Biochemist: What is the starting design, and what is it up against?

The target, a CUB domain-containing protein from Paragonimus, possibly just one domain of it: MHFSPVVKAQAECNNGVIASTSPITYPSIGNYPPNAFCNWRMEVAAGLRVKTTFSSVSIEPSTTPYNDFLLVFDGPTCTSAILAKITGSASPVVTSSDNNTSLMFISNGATQLTGFTASFASSKL

The starting design, a 67-residue minibinder: GLRVYPLEVGPGRSFEIVARKDDDARLLSKLEAFREKLPELIADPAQREALEAAFTALIDEVRRSMA

Predicted structure:
């Protein structure tokens, strides 16, 4: 399947449960598109927690209210508590309180950078 | 069981809200709370308004399903 870099980055925006421990690299090539709106959900076995590690972060730096940003939630959707708000090159390590975490990435119409890599591991309480 | 609600913000811009099937009142409260945070999170007025509209539409759908 052949897409332009912008269309390919939108197709990489998963909206389902990610069962793999493989990292998410978004976008896989080039810069993230303008006006992106992406969501990823990671679920591990009941009784375990999700530890999320970020690397290669390059997102337009801004402060609230944000231009481009990545949110980490303590649960399966954006209705959960926010654990982290990531812009610039910040590379936190974030651990959920239960067996789900989710990510939300939003970009405005200007300035696109190379995005991020998120790695997931299950962790005992 | 879980219930999945699509949140559509535009062509090719959607994601899923996951909630327990018997917990619609709590889901509604949480959706309203997140919509209230959007002015603090999103600088671009067009993106903010699009998300506010998407959340409003989903809130209305959840309310109808509770009737």
């Amino acid at each position: 399947m052949h897409f332009s870099p912008v269309v390919k980055a939108q197709a990489e925006c998963n909206n389902g449960v990610i069962a793999s421990t493989s990292p998410i690299t978004y976008p896989s090539i080039g810069n993230y598109p303008p006006n992106a709106f992406c969501n990823w959900r990671m679920e591990v076995a009941a009784g375990l927690r999700v530890k999320t590690t970020f690397s290669s972060v390059s997102i337009e730096p801004s402060t609230t209210p944000y231009n481009d940003f990545l949110l980490v939630f303590d649960g399966p959707t954006c209705t959960s508590a926010i654990l982290a708000k990531i812009t610039g090159s910040a590379s936190p390590v974030v651990t959920s309180s239960d067996n789900n975490t989710s990510l939300m990435f939003i970009s405005n119409g200007a300035t696109q950078l190379t995005g991020f890599t998120a790695s997931f591991a299950s962790s005992k309480l | 069981g879980l219930r999945v609600y699509p949140l559509e913000v535009g062509p090719g811009r959607s994601f899923e809200i996951v909630a327990r099937k018997d917990d619609d009142a709590r889901l509604l409260s949480k959706l309203e709370a997140f919509r209230e945070k959007l002015p603090e999170l999103i600088a671009d007025p067009a993106q903010r308004e699009a998300l506010e509209a998407a959340f409003t539409a989903l809130i209305d759908e959840v309310r109808r399903s509770m009737a």

Structural biologist: All the structures and effects on binding here are computed predictions, not measurements. The binder's strands lay Val9 and Phe15 against target Phe37, and Ile17 and Val18 against target Thr77. Along its first helix, Leu31 meets target Thr79, Phe34 meets target Phe73 and Cys78, and Leu41 meets target Phe69. Binder Leu41 and Ala43 form backbone hydrogen bonds with target Tyr66, while the second helix brings Leu51 to target Phe37 and Phe55 to target Cys78.

Biochemist: Call the best design at any point the parent, and make each mutant from it. What happens with Leu31 to Pro and Ile42 to Ala?

Structural biologist: Computed binding goes down sharply, and the mutant cannot be placed reliably. In the parent, Leu31 touches target Thr79, and Ile42, in a loop, covers target Phe69 and Ile106. Proline may disrupt the helix, and alanine removes hydrophobic surface, but their effects cannot be separated.

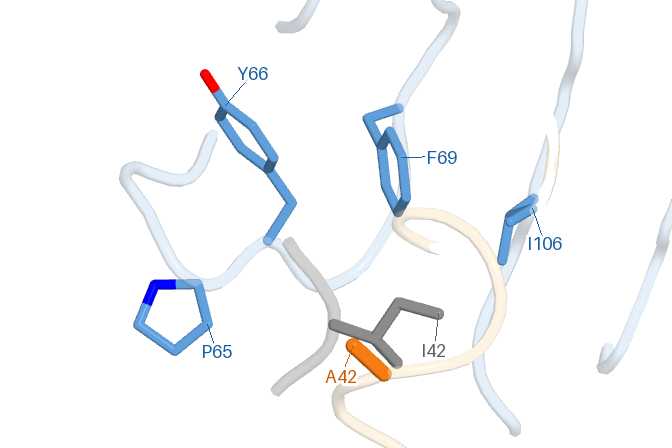
Ile42 to Ala, overlaid on the parent's pose, with the old side chain gray, the new one orange, and target Pro65, Tyr66, Phe69 and Ile106 blue. The close-ups each come from a single predicted structure, whose polar contacts are dashed; the description keeps to bonds found in a majority of the models.

Biochemist: What about Val9 to Asn with Arg13 to Ile?

Structural biologist: Computed binding goes down. On the first strand, Val9 rests on target Phe37, whereas Asn9 finds no lasting partner. On the second, Ile13 reaches that ring but gives up arginine's hydrogen bond to the target's Asn35 backbone. The binder also shifts, drawing Phe15 off target Phe37 and Met104, and Ile17 off target Thr77.

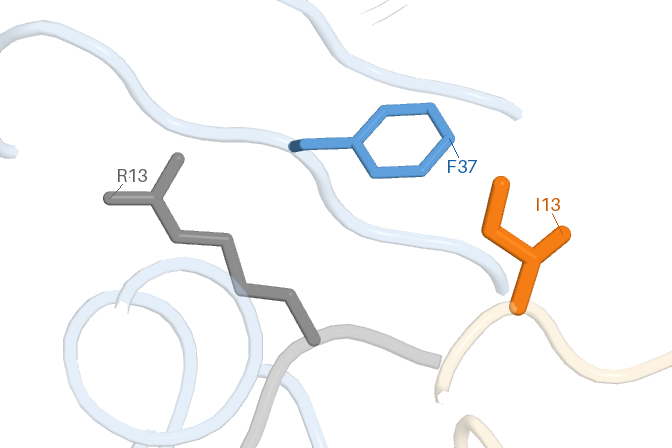
Arg13 to Ile beside target Phe37, with the parent overlaid on the mutant's pose.

Biochemist: And Leu31 to Lys alone?

Structural biologist: That sends computed binding far down. Leucine's contact with target Thr79 gives way to an uncertain pose. A charged side chain may be a poor fit where this helix lies against the target.

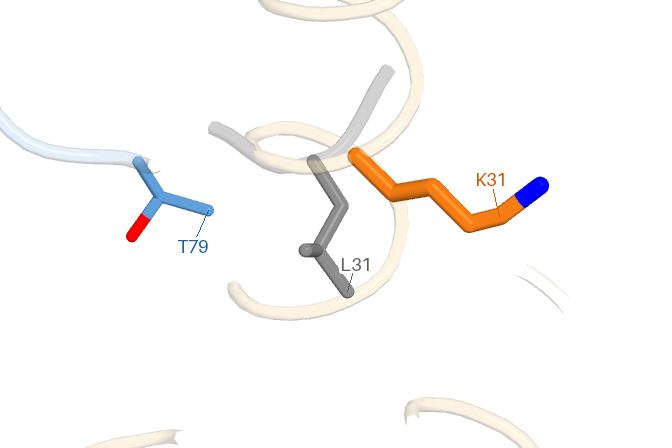
Leu31 to Lys beside target Thr79.

Biochemist: How do Glu40 to Phe and Ala43 to Tyr fare together?

Structural biologist: Computed binding goes down with this pair. Glu40, late in the first helix, only grazes target Thr64 and Pro65, while Phe40 makes a backbone hydrogen bond to that threonine. Tyr43 keeps alanine's contacts with target Pro65 and Tyr66, and binder Leu7 gains target Phe37. These contacts do not explain the decline.

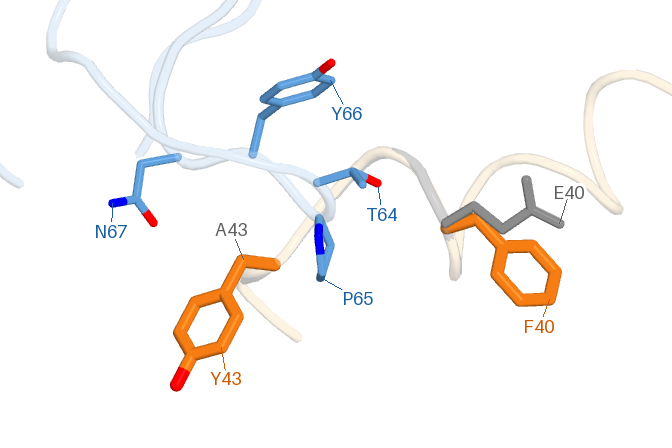
Glu40 to Phe and Ala43 to Tyr along target Thr64, Pro65, Tyr66 and Asn67.

Biochemist: What does Leu31 to Gln do?

Structural biologist: Computed binding goes down steeply, with no dependable pose to show a contact with target Thr79. Glutamine is neutral and comfortable in helices, so charge and helix breaking cannot be the whole story at this position. Leucine's hydrophobic bulk probably matters, for the interface or the binder's own fold.

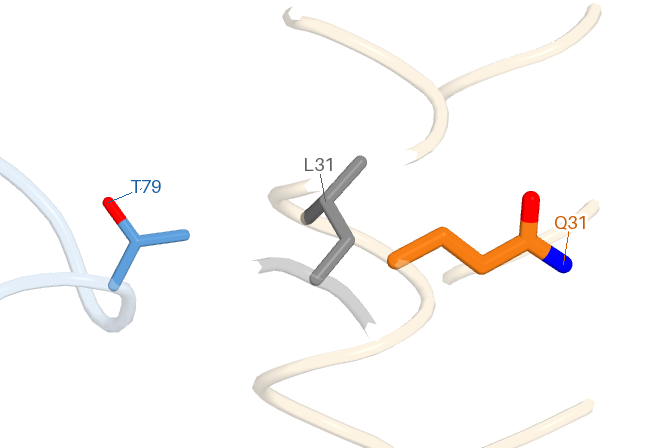
Leu31 to Gln beside target Thr79.

Biochemist: And Phe15 to Glu?

Structural biologist: Computed binding goes a long way down. The parent's ring extends from the second strand to target Phe37, Asn39, Cys78 and Met104, while the mutant has no clear placement. Burying a carboxylate in that largely nonpolar patch is likely to be costly.

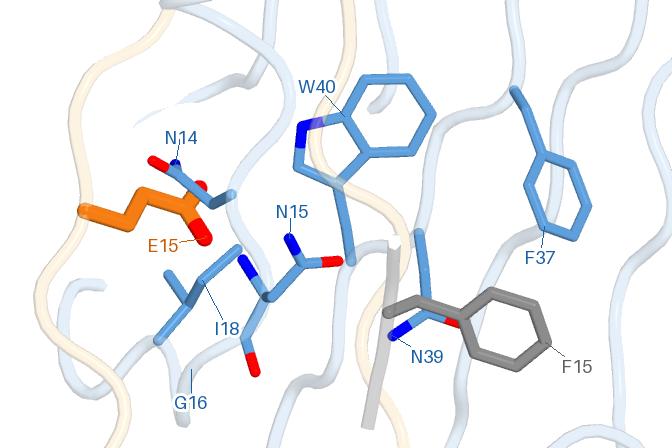
Phe15 to Glu, overlaid on the parent's pose, with target residues including Asn14, Phe37, Asn39 and Trp40.

Biochemist: What comes of Ala43 to Ile?

Structural biologist: Down goes computed binding, by a wide margin. Alanine sits against target Pro65 and pairs its backbone with target Tyr66; with isoleucine, the pose is unresolved. The larger tyrosine keeps those contacts, so I suspect the trouble is branching close to the loop's backbone, more than size.

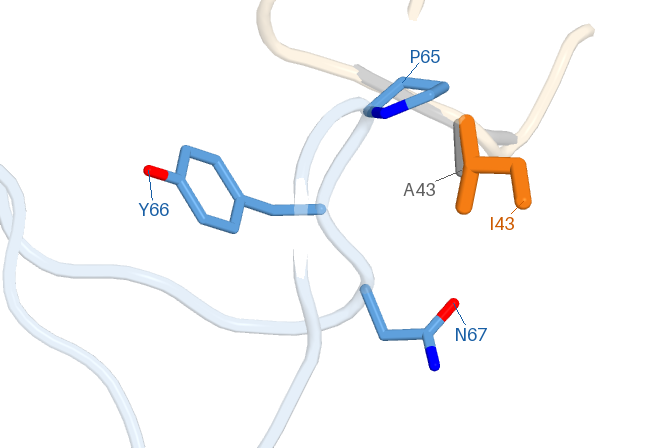
Ala43 to Ile near target Pro65, Tyr66 and Asn67.

Biochemist: What about Val18 to Pro?

Structural biologist: Computed binding goes up, and this mutant becomes the parent. Valine, on the second strand, lies against target Thr77, whereas proline only brushes target Thr77 and Arg41. Elsewhere, binder Leu41 gains target Leu71, and binder Phe15 loses target Cys78. Proline's restricted backbone may seat the binder a little differently, though its own contacts do not explain the gain.

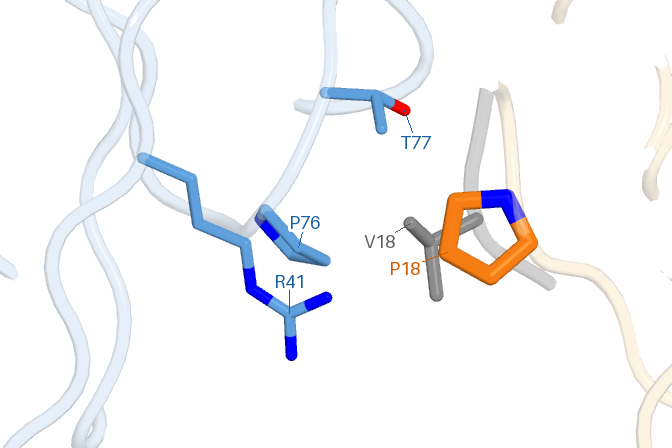
Val18 to Pro near target Arg41, Pro76 and Thr77.

Biochemist: How does Phe15 to Gln fare on that parent?

Structural biologist: It takes computed binding far down. The ring's contacts with target Phe37, Asn39 and Met104 are replaced by no trustworthy arrangement. Since neutral glutamine suffers as glutamate does, loss of the nonpolar ring seems a better explanation than charge alone.

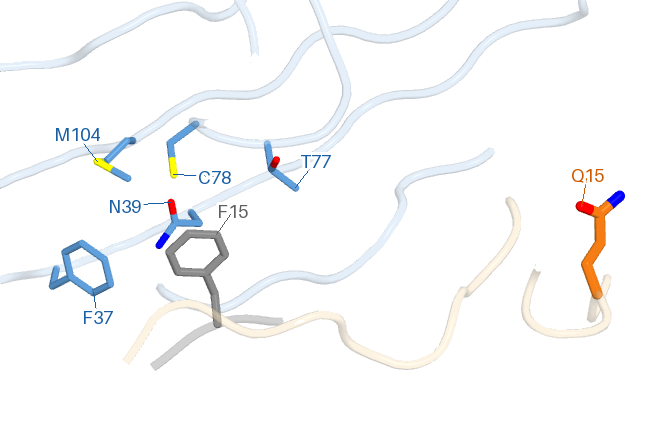
Phe15 to Gln, overlaid on the parent's pose, with target Phe37, Asn39, Thr77, Cys78 and Met104.

Biochemist: And Leu41 to Ala?

Structural biologist: Computed binding goes down heavily, and the pose becomes uncertain. In this parent, Leu41 ends the first helix nestled among target Tyr66, Phe69, Leu71 and Lys85. Alanine could still offer the backbone hydrogen bond to target Tyr66, but is probably too short to fill that hollow.

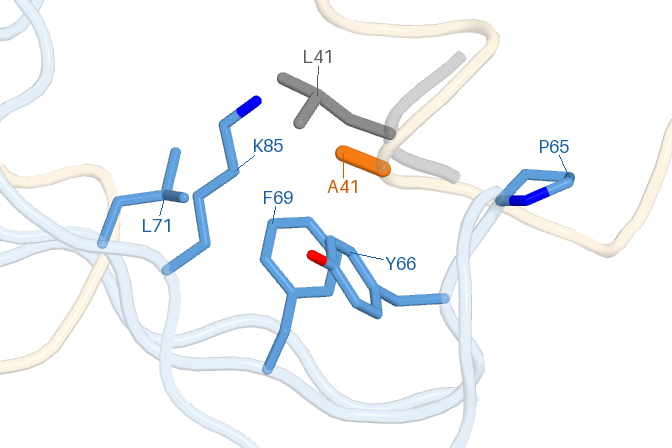
Leu41 to Ala, overlaid on the parent's pose, with target Tyr66, Phe69, Leu71 and Lys85.

Biochemist: What happens with Phe15 to Pro and Phe34 to His?

Structural biologist: Together they drive computed binding far down, leaving no convincing complex. The parent's Phe15 meets target Phe37, Asn39 and Met104, and its Phe34 meets target Leu71, Phe73, Cys78 and Met104. Proline removes one ring and histidine makes the other smaller and more polar, so both could hurt. Histidine's share is unknown.

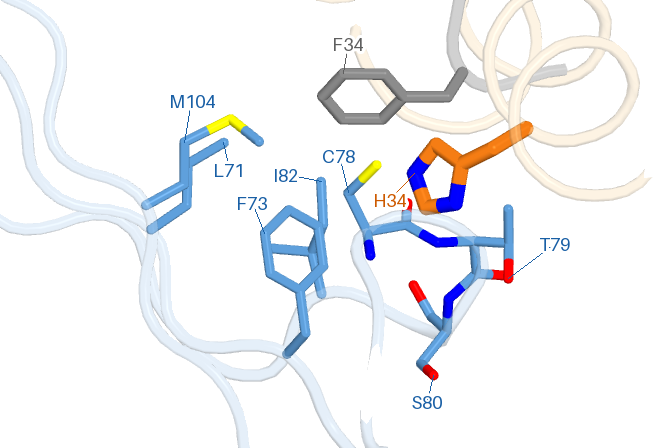
Phe34 to His among target residues including Leu71, Phe73, Cys78 and Met104.

Biochemist: And Ser14 to Met with Ile42 to Tyr?

Structural biologist: Computed binding goes down markedly, and neither new side chain can be located with confidence. Ser14, on the second strand, only skims target Asn14, while Ile42 leans on target Phe69. Tyrosine might crowd that spot, but methionine could contribute too.

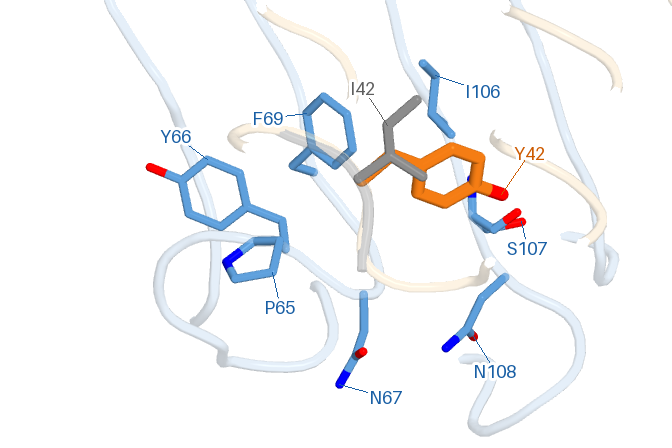
Ile42 to Tyr near target Tyr66, Phe69, Ile106 and Asn108.

Biochemist: What about Arg13 to Ile with Leu41 to Tyr?

Structural biologist: Here computed binding goes down. Ile13 touches target Gln10, in place of arginine's hydrogen bond to target Asn35 and contact with target Phe37. Tyr41 keeps the backbone bond to target Tyr66 and touches target Phe69 and Ile82, but loses leucine's packing against target Tyr66, Leu71 and Lys85. Either change could be responsible.

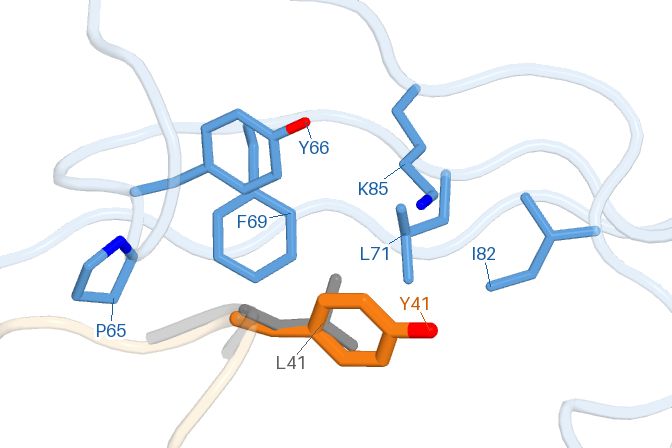
Leu41 to Tyr among target Tyr66, Phe69, Leu71, Ile82 and Lys85.

Biochemist: How about Ile17 to Leu and Leu27 to Ile?

Structural biologist: Computed binding goes down a great deal, with no settled pose. Ile17, on the second strand, contacts target Thr77, and Leu27, in the first helix, scarcely reaches target Thr79. Such modest contacts do not explain the loss. Branching may affect the fold, since isoleucine generally favors strands and leucine helices.

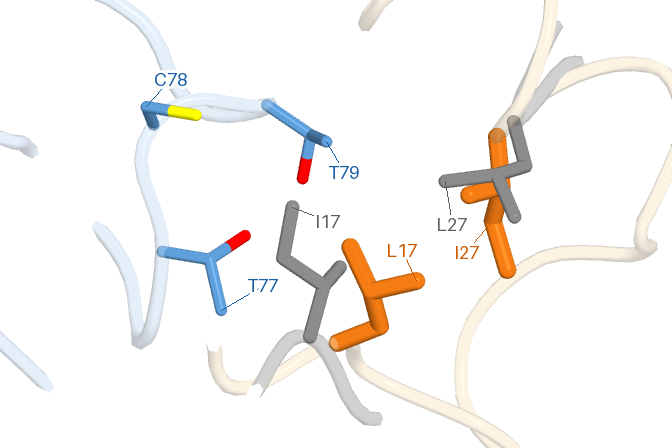
Ile17 to Leu and Leu27 to Ile near target Thr77, Cys78 and Thr79.

Biochemist: And Leu51 to Tyr with Ser65 to His?

Structural biologist: Computed binding goes up strongly, so both changes join Pro18 in the parent. Both lie in the second helix. Leu51 touches target Phe37, whereas Tyr51 spans target Phe37 and Ile106, and binder Lys37 gains target Ile82. Neither serine nor histidine at binder position 65 holds a target contact. That suggests the broader ring is responsible, though this pair alone cannot establish it.

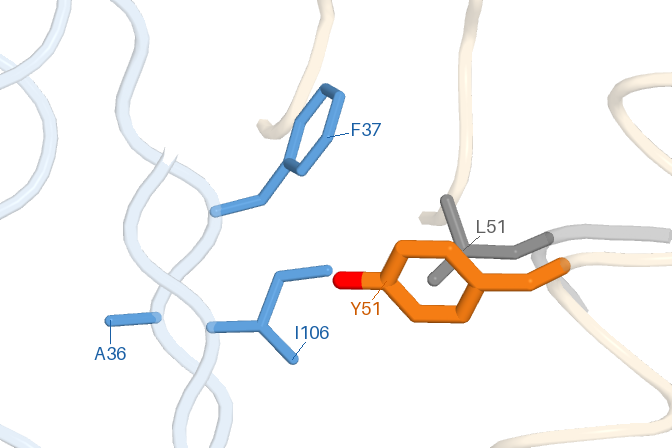
Leu51 to Tyr beside target Ala36, Phe37 and Ile106.

Biochemist: What does Phe15 to Tyr do?

Structural biologist: It brings computed binding far down. Phe15 now lies against target Phe37, Asn39 and Thr77, but Tyr15 keeps no stable contact. The binder moves, separating its Leu7 from target Phe37 and its Gln47 from target Asn108. The site apparently lacks room or a partner for the added hydroxyl.

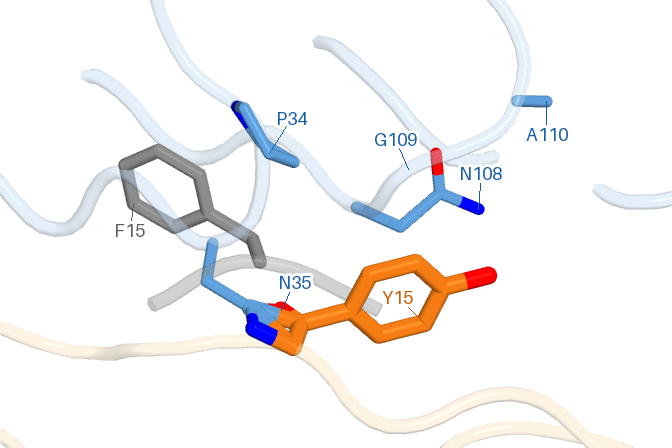
Phe15 to Tyr, with the parent overlaid on the mutant's pose, near target Pro34, Asn35 and Asn108.

Biochemist: And Phe15 to Gln in the current parent?

Structural biologist: Again computed binding goes down sharply. Without the ring against target Phe37, Asn39 and Thr77, no reliable pose emerges. The changes in the second helix do not appear to compensate for it.

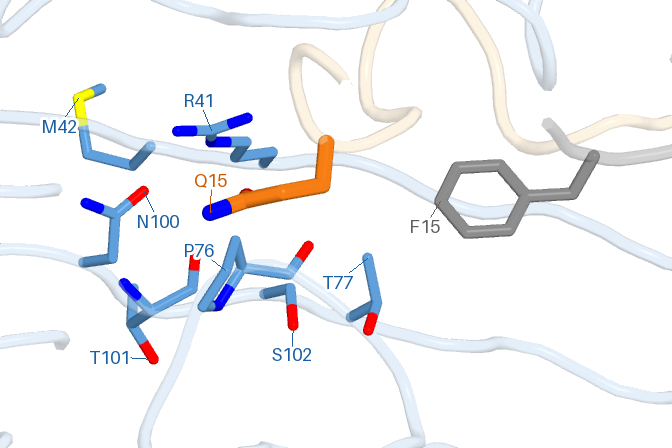
Phe15 to Gln, overlaid on the parent's pose, with target residues including Arg41, Pro76 and Thr77.

Biochemist: What about Tyr51 to Leu?

Structural biologist: Computed binding goes down by a large amount. Leucine keeps target Phe37 but loses target Ile106. Binder Glu40 also loses its backbone hydrogen bond to target Thr64, and binder Gln47 its contact with target Asn108. Because binder His65 stays, this isolates Tyr51 as a major contributor, plausibly by bridging two hydrophobic side chains.

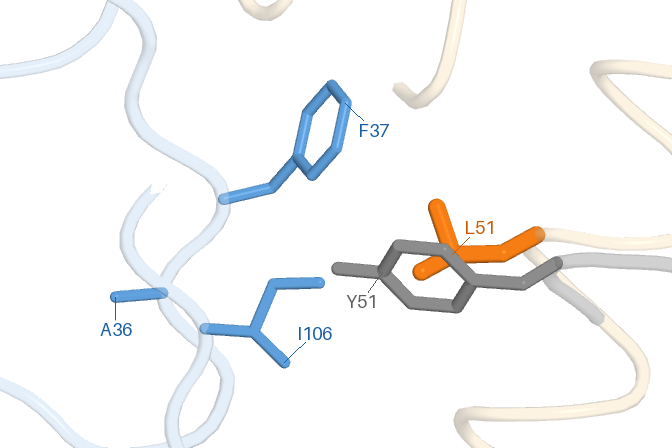
Tyr51 to Leu beside target Ala36, Phe37 and Ile106.

Biochemist: And Phe55 to Tyr?

Structural biologist: With that change, computed binding goes down steeply. Either ring reaches from the second helix to target Cys78, so the contacts offer no explanation. Burial of an unpaired hydroxyl is one possibility.

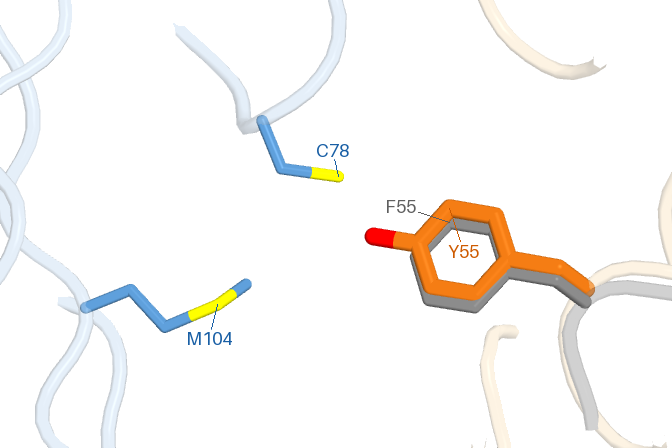
Phe55 to Tyr near target Cys78 and Met104.

Biochemist: Which design comes out best overall?

Structural biologist: The one carrying Val18 to Pro, Leu51 to Tyr and Ser65 to His. Its computed binding is far above the start's, and its interface is confidently predicted.

Its sequence: GLRVYPLEVGPGRSFEIPARKDDDARLLSKLEAFREKLPELIADPAQREAYEAAFTALIDEVRRHMA

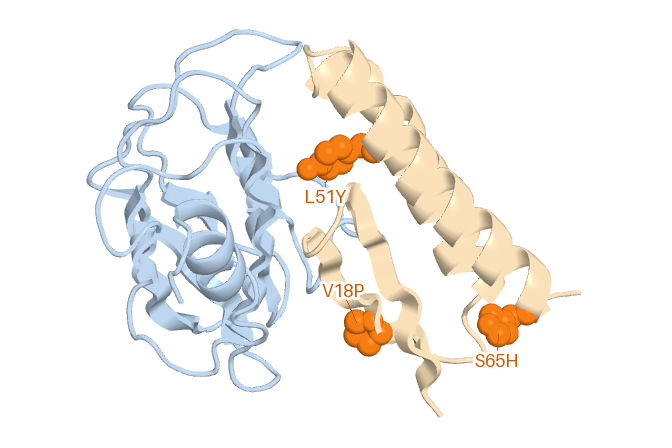
The whole final complex, with the target pale blue, the binder pale orange, and the changed side chains Pro18, Tyr51 and His65 as orange spheres.

Biochemist: So what does this target want from a binder?

Structural biologist: The predictions favor closely fitted hydrophobic cover. Around target Phe37, they favor phenylalanine at binder position 15 and a tyrosine at 51 that also reaches target Ile106. Against target Phe69 and Leu71 they favor binder Leu41, with the small Ala43 nearby and both backbones bonded to target Tyr66. Along target Thr77 to Thr79, they favor Pro18, Leu31 and Phe55 in the binder. Binder Ile17, Phe34 and Ile42 add nonpolar contacts and Arg13 a hydrogen bond, though the case for keeping these rests on paired changes.

They disfavor polar replacements at binder positions 15 and 31, alanine at 41, isoleucine at 43 and a return to leucine at 51. Even an added hydroxyl is costly at 15 or 55, so each aromatic site needs its own choice of ring.